# Design review: a minibinder against an SRPBCC domain-containing protein

The target is an SRPBCC domain-containing protein from *Arsenicicoccus dermatophilus*.

Target sequence: MPLVETGPVPGGVRIGWVLTADRHRVWEHLVRAETLPQWLGRLVSGSLDPGAELVIEHEPGHPCRSRVLDHSPAEFLHLTWQLPGEPVSQLDLSLEDRADRCLLVLRHEDLGDLAASYLPGWITHLSYFESSLTGAPLRGEHFWLLYATFQELTAC

Starting binder: MALSKEELLEKLEEIIEDVDNDNYGGKLYFINLKIELEKFILKEPDNDKYLEAGEKIINTVAFLGNGEMNEEQKEKFKKAVKELIEIVKSDQ

A model of the two together, with the target as the first chain:
């Protein structure tokens, strides 16, 4: 059972997800531009280097603009997050050892009322991340089907 | 790695036992159930019957709040899980 915690927090989302890989393998897959399209989107400009600005296109015509605020390989990645029409928010991904596994903790803060829609979105993206990490990526056409189901399960 | 049909059947029987023993911890348990089911369902060609069966299971638990089931809810959930088990067995 990969999901060990999930829920809205005030103005944001927190998810804990146990992955069957060590934190170094998880990190490499997390920041690798070549695998980003399998779980998050296409890196269209910039990089995930410390202090860099970047744009990840989650779907055609919907660029997410980010700046890397903090970066420590195999430990954490902290960046700003802004889709068109949304306020700037902050995403933190941290990795912790769990024996031969890795706990990924996702925190997405400053979402305001968007937190309710982002929660099922991140569960869906992390499902894609897990499958991508194992070498069996889910087909992108299923994204909104999974989102709808997780939205239903996470509704208050 | 996607689940095999045999692994899915073992998982589904485990879920029935967990519910029978009140060993399900609430909301997280059923979200994790969906995560595991979707890995199997989405790899199958012609997956409409699996999708329908999976939605019946989710509909029995979608609004549980803290995930506590009464006996009627347990029976509806288990019946839906057993329907999926029968679909999986019929495809073997």
């Amino acid at each position: 059972m990969p999901l060990v915690e999930t829920g809205p927090v005030p103005g944001g989302v927190r998810i804990g997800w146990v992955l069957t890989a060590d934190r170094h393998r998880v990190w490499e897959h997390l920041v690798r531009a070549e695998t980003l399209p399998q779980w998050l989107g296409r890196l269209v400009s910039g990089s995930l280097d410390p202090g860099a600005e970047l744009v990840i296109e989650h779907e055609p015509g919907h660029p997410c603009r980010s700046r890397v605020l903090d970066h420590s390989p195999a430990e954490f990645l902290h960046l700003t997050w802004q889709l068109p029409g949304e306020p700037v928010s902050q995403l933190d991904l941290s990795l912790e050892d769990r024996a031969d596994r890795c706990l990924l903790v996702l925190r997405h803060e400053d979402l305001g009322d968007l937190a309710a829609s982002y929660l099922p979105g991140w569960i869906t993206h992390l499902s894609y991340f897990e499958s991508s990490l194992t070498g069996a990526p889910l087909r992108g056409e299923h994204f909104w089907l999974l989102y709808a189901t997780f939205q239903e399960l996470t509704a208050c | 790695m996607a689940l095999s049909k045999e692994e899915l059947l073992e998982k589904l029987e485990e879920i029935i036992e967990d519910v029978d023993n009140d060993n399900y911890g609430g909301k997280l348990y059923f979200i994790n159930l969906k995560i595991e089911l979707e890995k199997f369902i989405l790899k199958e060609p012609d997956n409409d019957k699996y999708l329908e069966a999976g939605e019946k299971i989710i509909n029995t638990v979608a609004f549980l709040g803290n995930g506590e089931m009464n006996e009627e809810q347990k029976e509806k959930f288990k019946k839906a899980v057993k329907e999926l088990i029968e679909i999986v067995k019929s495809d073997q």

All structures and binding changes described here come from computational prediction, and none has been measured.

## Helix 2 and the binder's loops

The first design combines I31Q in helix 2 with F63W in a loop, and it is predicted to bind worse than the starting binder. I31 rests against the target's hydrophobic L3, F150 and L153, whereas glutamine keeps only L153 and hydrogen-bonds to T6. At position 63, a glancing contact with target A155 becomes an equally light one with C156. Either substitution could be responsible, and neither is kept.

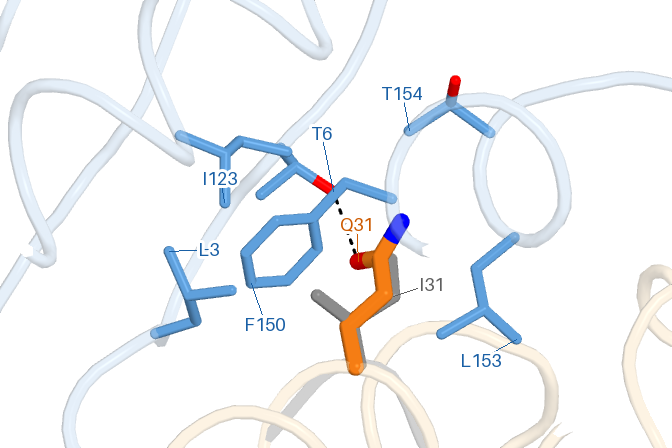
I31Q beside target L3, T6, I123, F150, L153 and T154, with the old side chain gray, the new one orange and the target's residues blue. In every panel, a dashed line is a polar contact in that particular model; the description keeps to bonds found in a majority of the models.

With the loop substitution D46P, predicted binding is improved. Neither residue makes lasting contact with the target, but nearby binder E44 now lies against target R139 and forms a salt bridge with it. Proline restricts the backbone, so it may hold the loop in a shape that presents E44. This design becomes the parent.

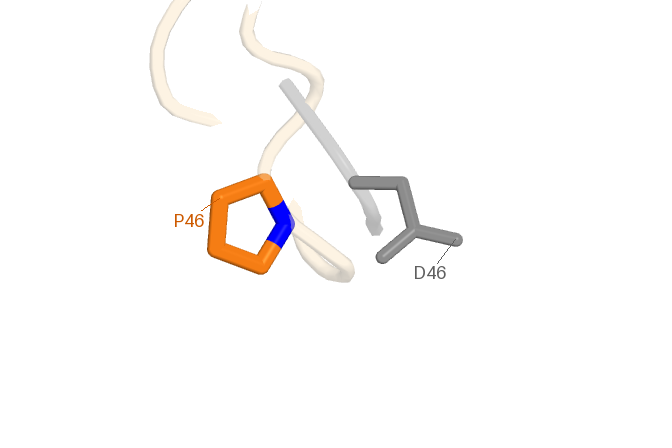
D46P, with the old binder laid onto the new pose and no target residue near enough to draw.

## Helix 2 and the target's chain ends

E36I, in helix 2, is expected to make a much weaker binder. The parent's glutamate only brushes target P2, while isoleucine settles against target M1. Elsewhere, binder K27 loses its hydrogen bond to the backbone of T154. A hydrophobic group at this edge may shift the pose, although the local contacts do not explain so large a drop. E36 stays.

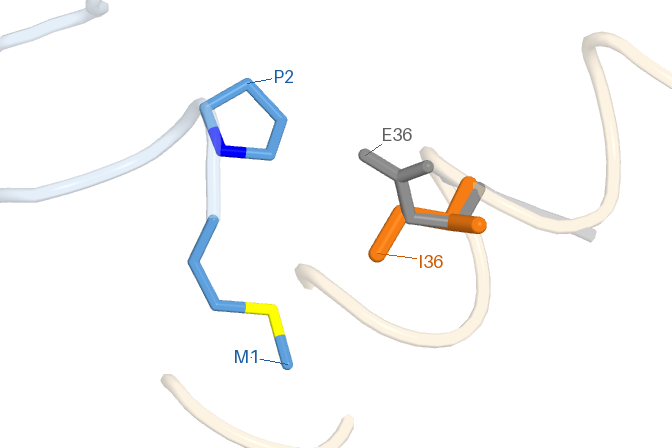
E36I next to target M1 and P2.

The next design pairs F30L with I35V in the same helix and is predicted to bind far worse. Position 30 grazes target L153 with either side chain. I35 sits among the target's P2, L3, W17 and F150, and valine, one carbon smaller, no longer reaches L3. Binder E36 also comes close to the like-charged target E130, and the K27 bond to T154 is lost. An underfilled hydrophobic patch is a plausible cause, but F30L may contribute too. Both are dropped.

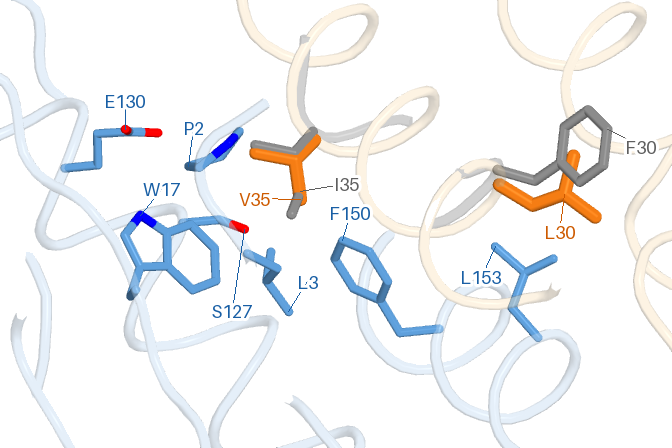
I35V and F30L with target P2, L3, W17, S127, E130, F150 and L153.

Predicted binding is sharply reduced by I31M. In the parent, isoleucine contacts target L3, I123, F150 and L153. Methionine loses F150 and extends toward T6 and T154, and the K27 bond to T154 again disappears. Being hydrophobic is evidently not enough here, and a longer, more flexible chain may fit the space poorly. The parent is retained.

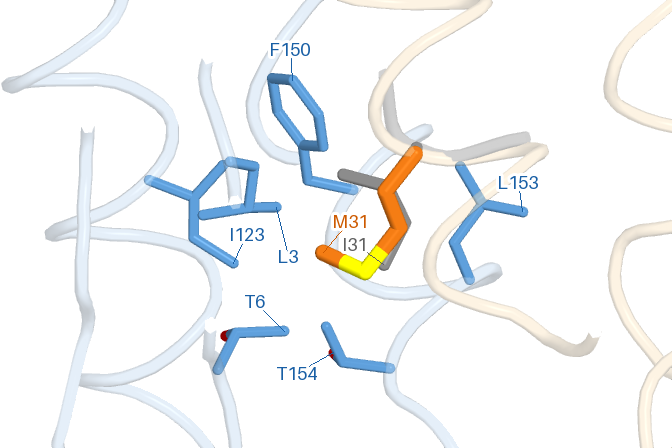
I31M among target L3, T6, I123, F150, L153 and T154.

Y29I, also in helix 2, gives a design that is predicted to bind worse. The tyrosine lies against target M1, a contact that the shorter isoleucine does not sustain. Binder K27 moves its backbone hydrogen bonding from target T154 to E152 and L153, while binder K34 comes away from L153. The aromatic ring probably helps to seat the target's N-terminus, and Y29 remains.

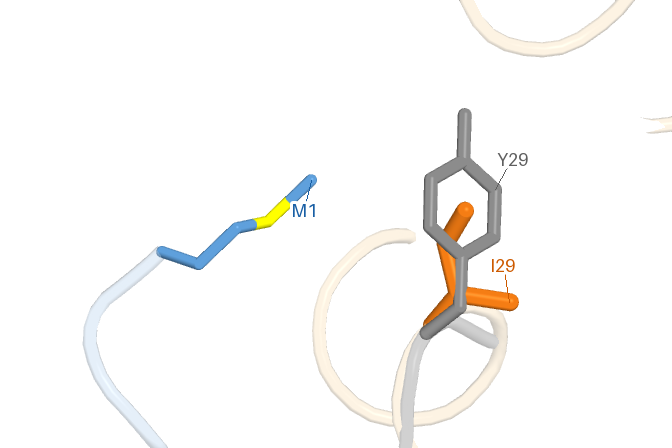
Y29I beside target M1.

## Polar contacts and helix 3

Reversing a loop charge with E44K reduces predicted binding. The glutamate forms a salt bridge with target R139, whereas lysine, positive like the arginine, only skims it. Binder P46 moves against R139 and E38 against L138, but K34 and I58 both lose L153. The result supports a role for the salt bridge, and E44 is kept.

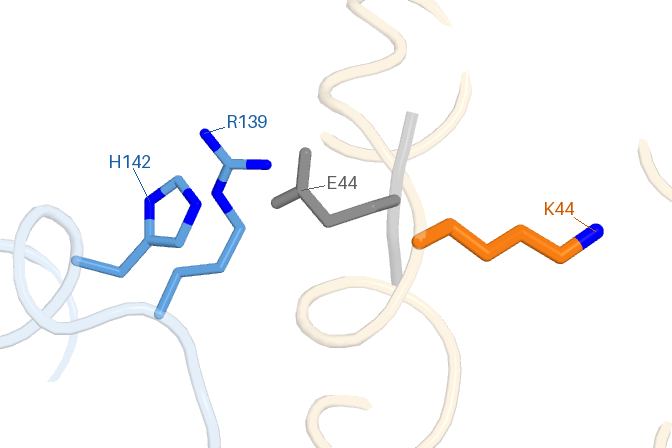
E44K near target R139 and H142.

N32Q, in helix 2, is expected to be a far weaker binder than the parent. N32 nestles against target M1 and L3 and hydrogen-bonds to the L3 backbone. With glutamine, the prediction cannot place the binder reliably, so there are no new contacts to interpret. The amide is the same but sits one carbon farther out, which suggests that the bond requires a precise reach. The substitution is discarded.

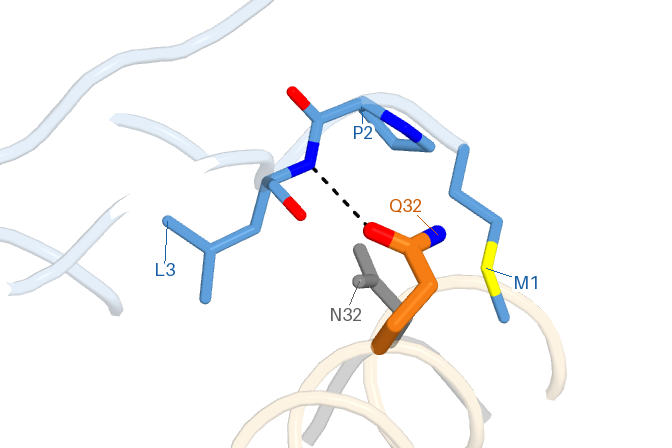
N32Q with target M1, P2 and L3.

Farther along helix 2, E38R is predicted to bind much worse. E38 hydrogen-bonds to target S127 and lies against L146. Arginine leaves L146 for S127 and L138, forms a salt bridge with E130, and hydrogen-bonds to S131 and the S127 backbone. These contacts look attractive and do not readily explain the outcome. The cost may lie in accommodating a bulky side chain, losing L146, or bringing binder E36 near target E130. The parent keeps its glutamate.

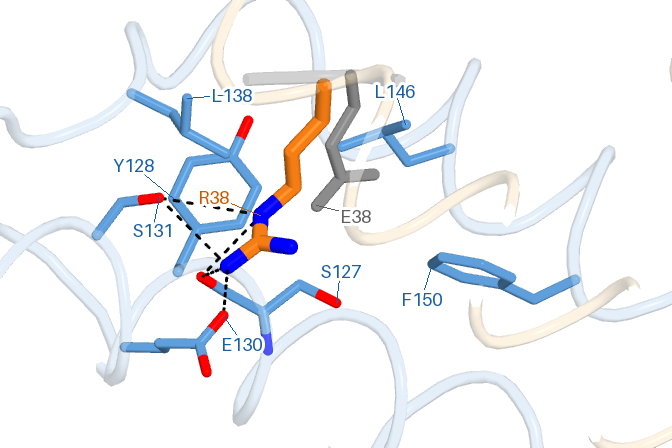
E38R among target S127, Y128, E130, S131, L138, L146 and F150.

Predicted binding is essentially unchanged by I58V in helix 3. Both side chains rest against target T149 and L153, so the extra carbon of isoleucine seems to add little. With no gain to carry forward, I58 stays.

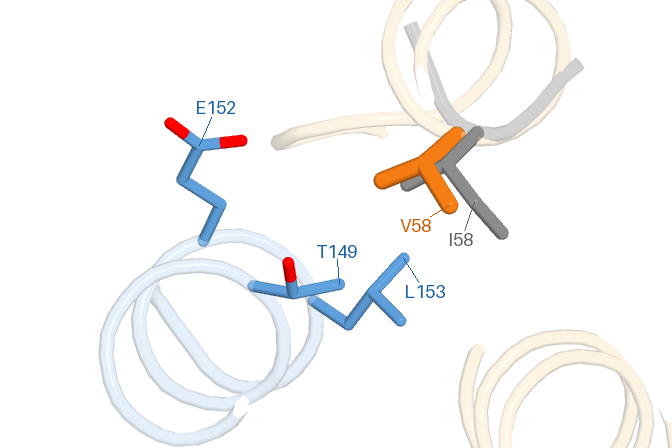
I58V against target T149, E152 and L153.

Back in helix 2, N32Y greatly reduces predicted binding. As with glutamine, no dependable arrangement of the complex emerges. A tyrosine ring is unlikely to reproduce asparagine's hydrogen bond to the target L3 backbone and may crowd M1 and L3. Both replacements are larger than asparagine, which points to a tight site that suits a short polar side chain. N32 is retained.

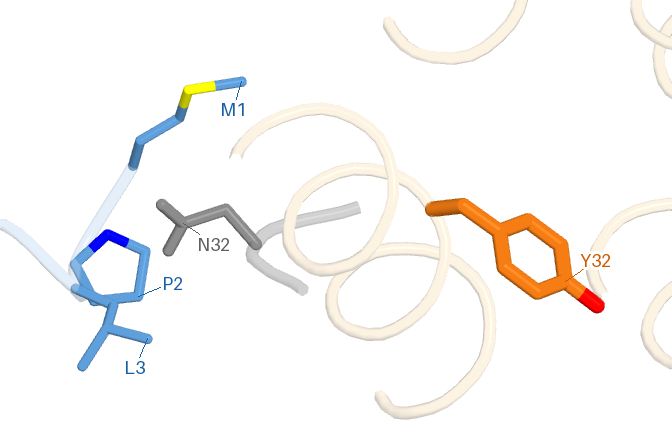
N32Y near target M1, P2 and L3, with the variant laid onto the earlier design's pose.

## The face toward the target's C-terminus

K34A, in helix 2, is predicted to bind better. Lysine lies across target T149, F150 and L153, which alanine touches only lightly. Meanwhile, binder F63 gains a backbone-to-backbone hydrogen bond with target E152. Removing a long, charged chain from a largely hydrophobic surface may let the partners settle closer, and alanine also favors a helix. The parent now carries D46P and K34A.

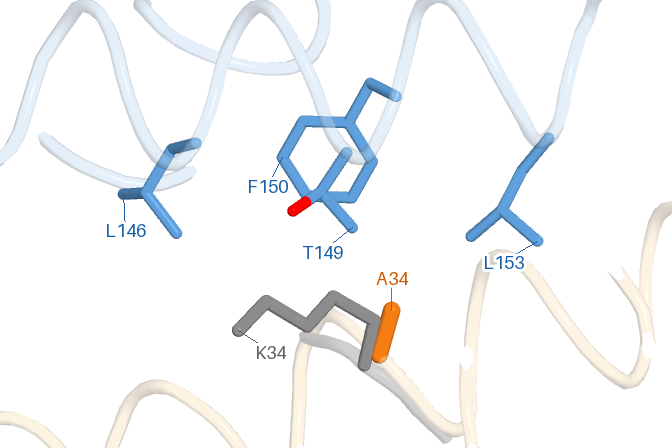
K34A facing target L146, T149, F150 and L153.

L51K, in helix 3, is expected to yield a weaker binder. Leucine and lysine both make only marginal contact with target L145, so the differences lie elsewhere. Binder I58 loses L153, and F63 loses both its bond to E152 and its contact with A155. The leucine may help to position helix 3 and the following loop, and it stays.

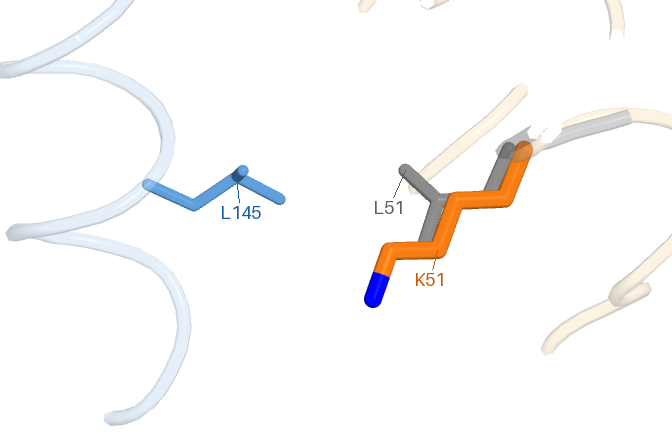
L51K near target L145.

With I31K in helix 2, predicted binding is greatly reduced. Lysine keeps target L3 and L153 but trades I123 and F150 for T6 and T154. Binder F63 loses its hold on E152 and A155, and K27 loses the hydrogen bond it makes in this parent to the A155 backbone. Like glutamine and methionine, lysine is a longer, flexible chain that reaches T6, so length may matter here, with charge a possible added cost. It is not kept.

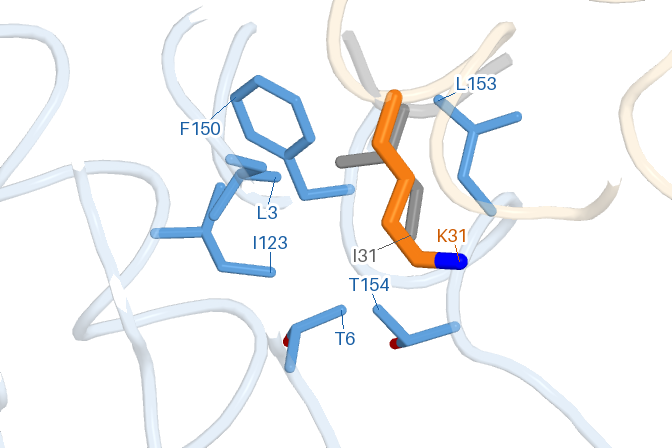
I31K among target L3, T6, I123, F150, L153 and T154.

A design joining I31P in helix 2 with N59D in helix 3 is predicted to bind better. Of the target residues that isoleucine contacts, proline keeps only L153. However, binder L28 gains target E5 and T6, and K27 switches its backbone hydrogen bond from A155 to T6. N59 just reaches target E152, and D59 puts a like charge near it, which offers no obvious benefit. A compact proline may let the start of helix 2 approach the target's N-terminal strand, but neither substitution is tested alone, so the credit cannot be assigned. Both enter the parent.

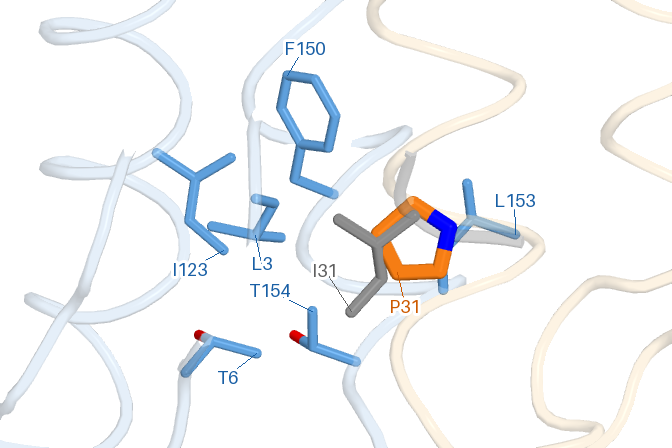
I31P with target L3, T6, I123, F150, L153 and T154.

The binder loop substitutions M1H and F63R together make a design that is expected to bind far more weakly. The binder's M1 only grazes target T134, and histidine makes no persistent contact. F63 lies against target E152 and A155 and shares a backbone hydrogen bond with E152, all of which arginine gives up. Binder V61 gains L153, but I58 loses it and L28 loses E5. The contacts point more toward F63R, although the two effects are not separated. Neither is adopted.

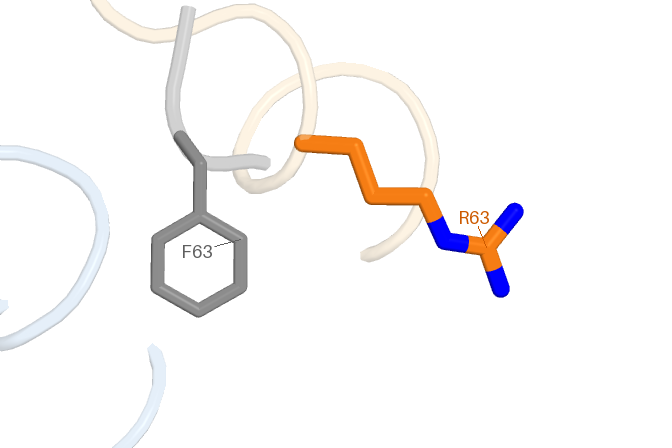
F63R, with the old binder laid onto the new pose and no target residue close enough to show.

## The resulting interface

The best design carries I31P, K34A, D46P and N59D. It is predicted to bind far better than the starting binder, and its interface is modelled with confidence.

Final binder: MALSKEELLEKLEEIIEDVDNDNYGGKLYFPNLAIELEKFILKEPPNDKYLEAGEKIIDTVAFLGNGEMNEEQKEKFKKAVKELIEIVKSDQ

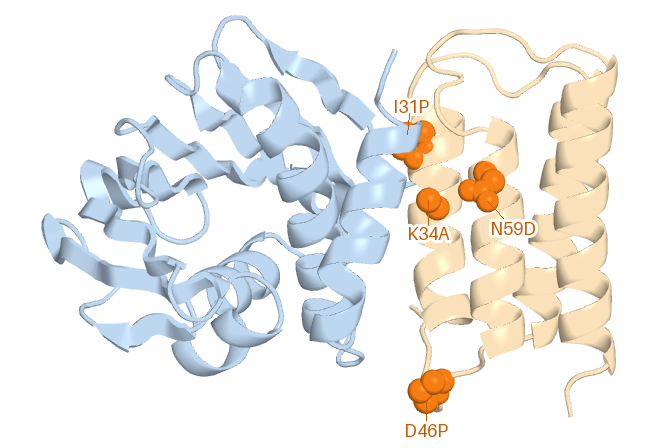
The whole final complex, with the target pale blue, the binder pale orange and the side chains that differ from the start as orange spheres.

The predictions favor a binder whose helix 2 fits closely against the target's N-terminal residues and the hydrophobic surface around F150 and L153. Binder N32 supplies a short amide for the target L3 backbone, and I35 fills the patch formed by P2, L3, W17 and F150. Aromatic Y29 covers target M1, L28 runs along L3 to T6, and K27 bonds to the T6 backbone. Compact side chains are favored nearby, with alanine at 34 and proline at 31, the latter seen only alongside D59.

Around this center, the predictions favor acidic E38 by target S127 and acidic E44 opposite R139, with proline at 46. K39 pairs with target E130 and L42 contacts H142 and L146, though neither is varied. Position 58 accepts isoleucine or valine against T149 and L153, while F63 holds on to E152 and A155.

The predictions argue against larger residues at 32, long flexible chains at 31, positive charges at 38, 44 and 51, and isoleucine at 29 or 36. Shrinking I35 and replacing F63 also look unfavorable, though both are tried only in pairs with other substitutions.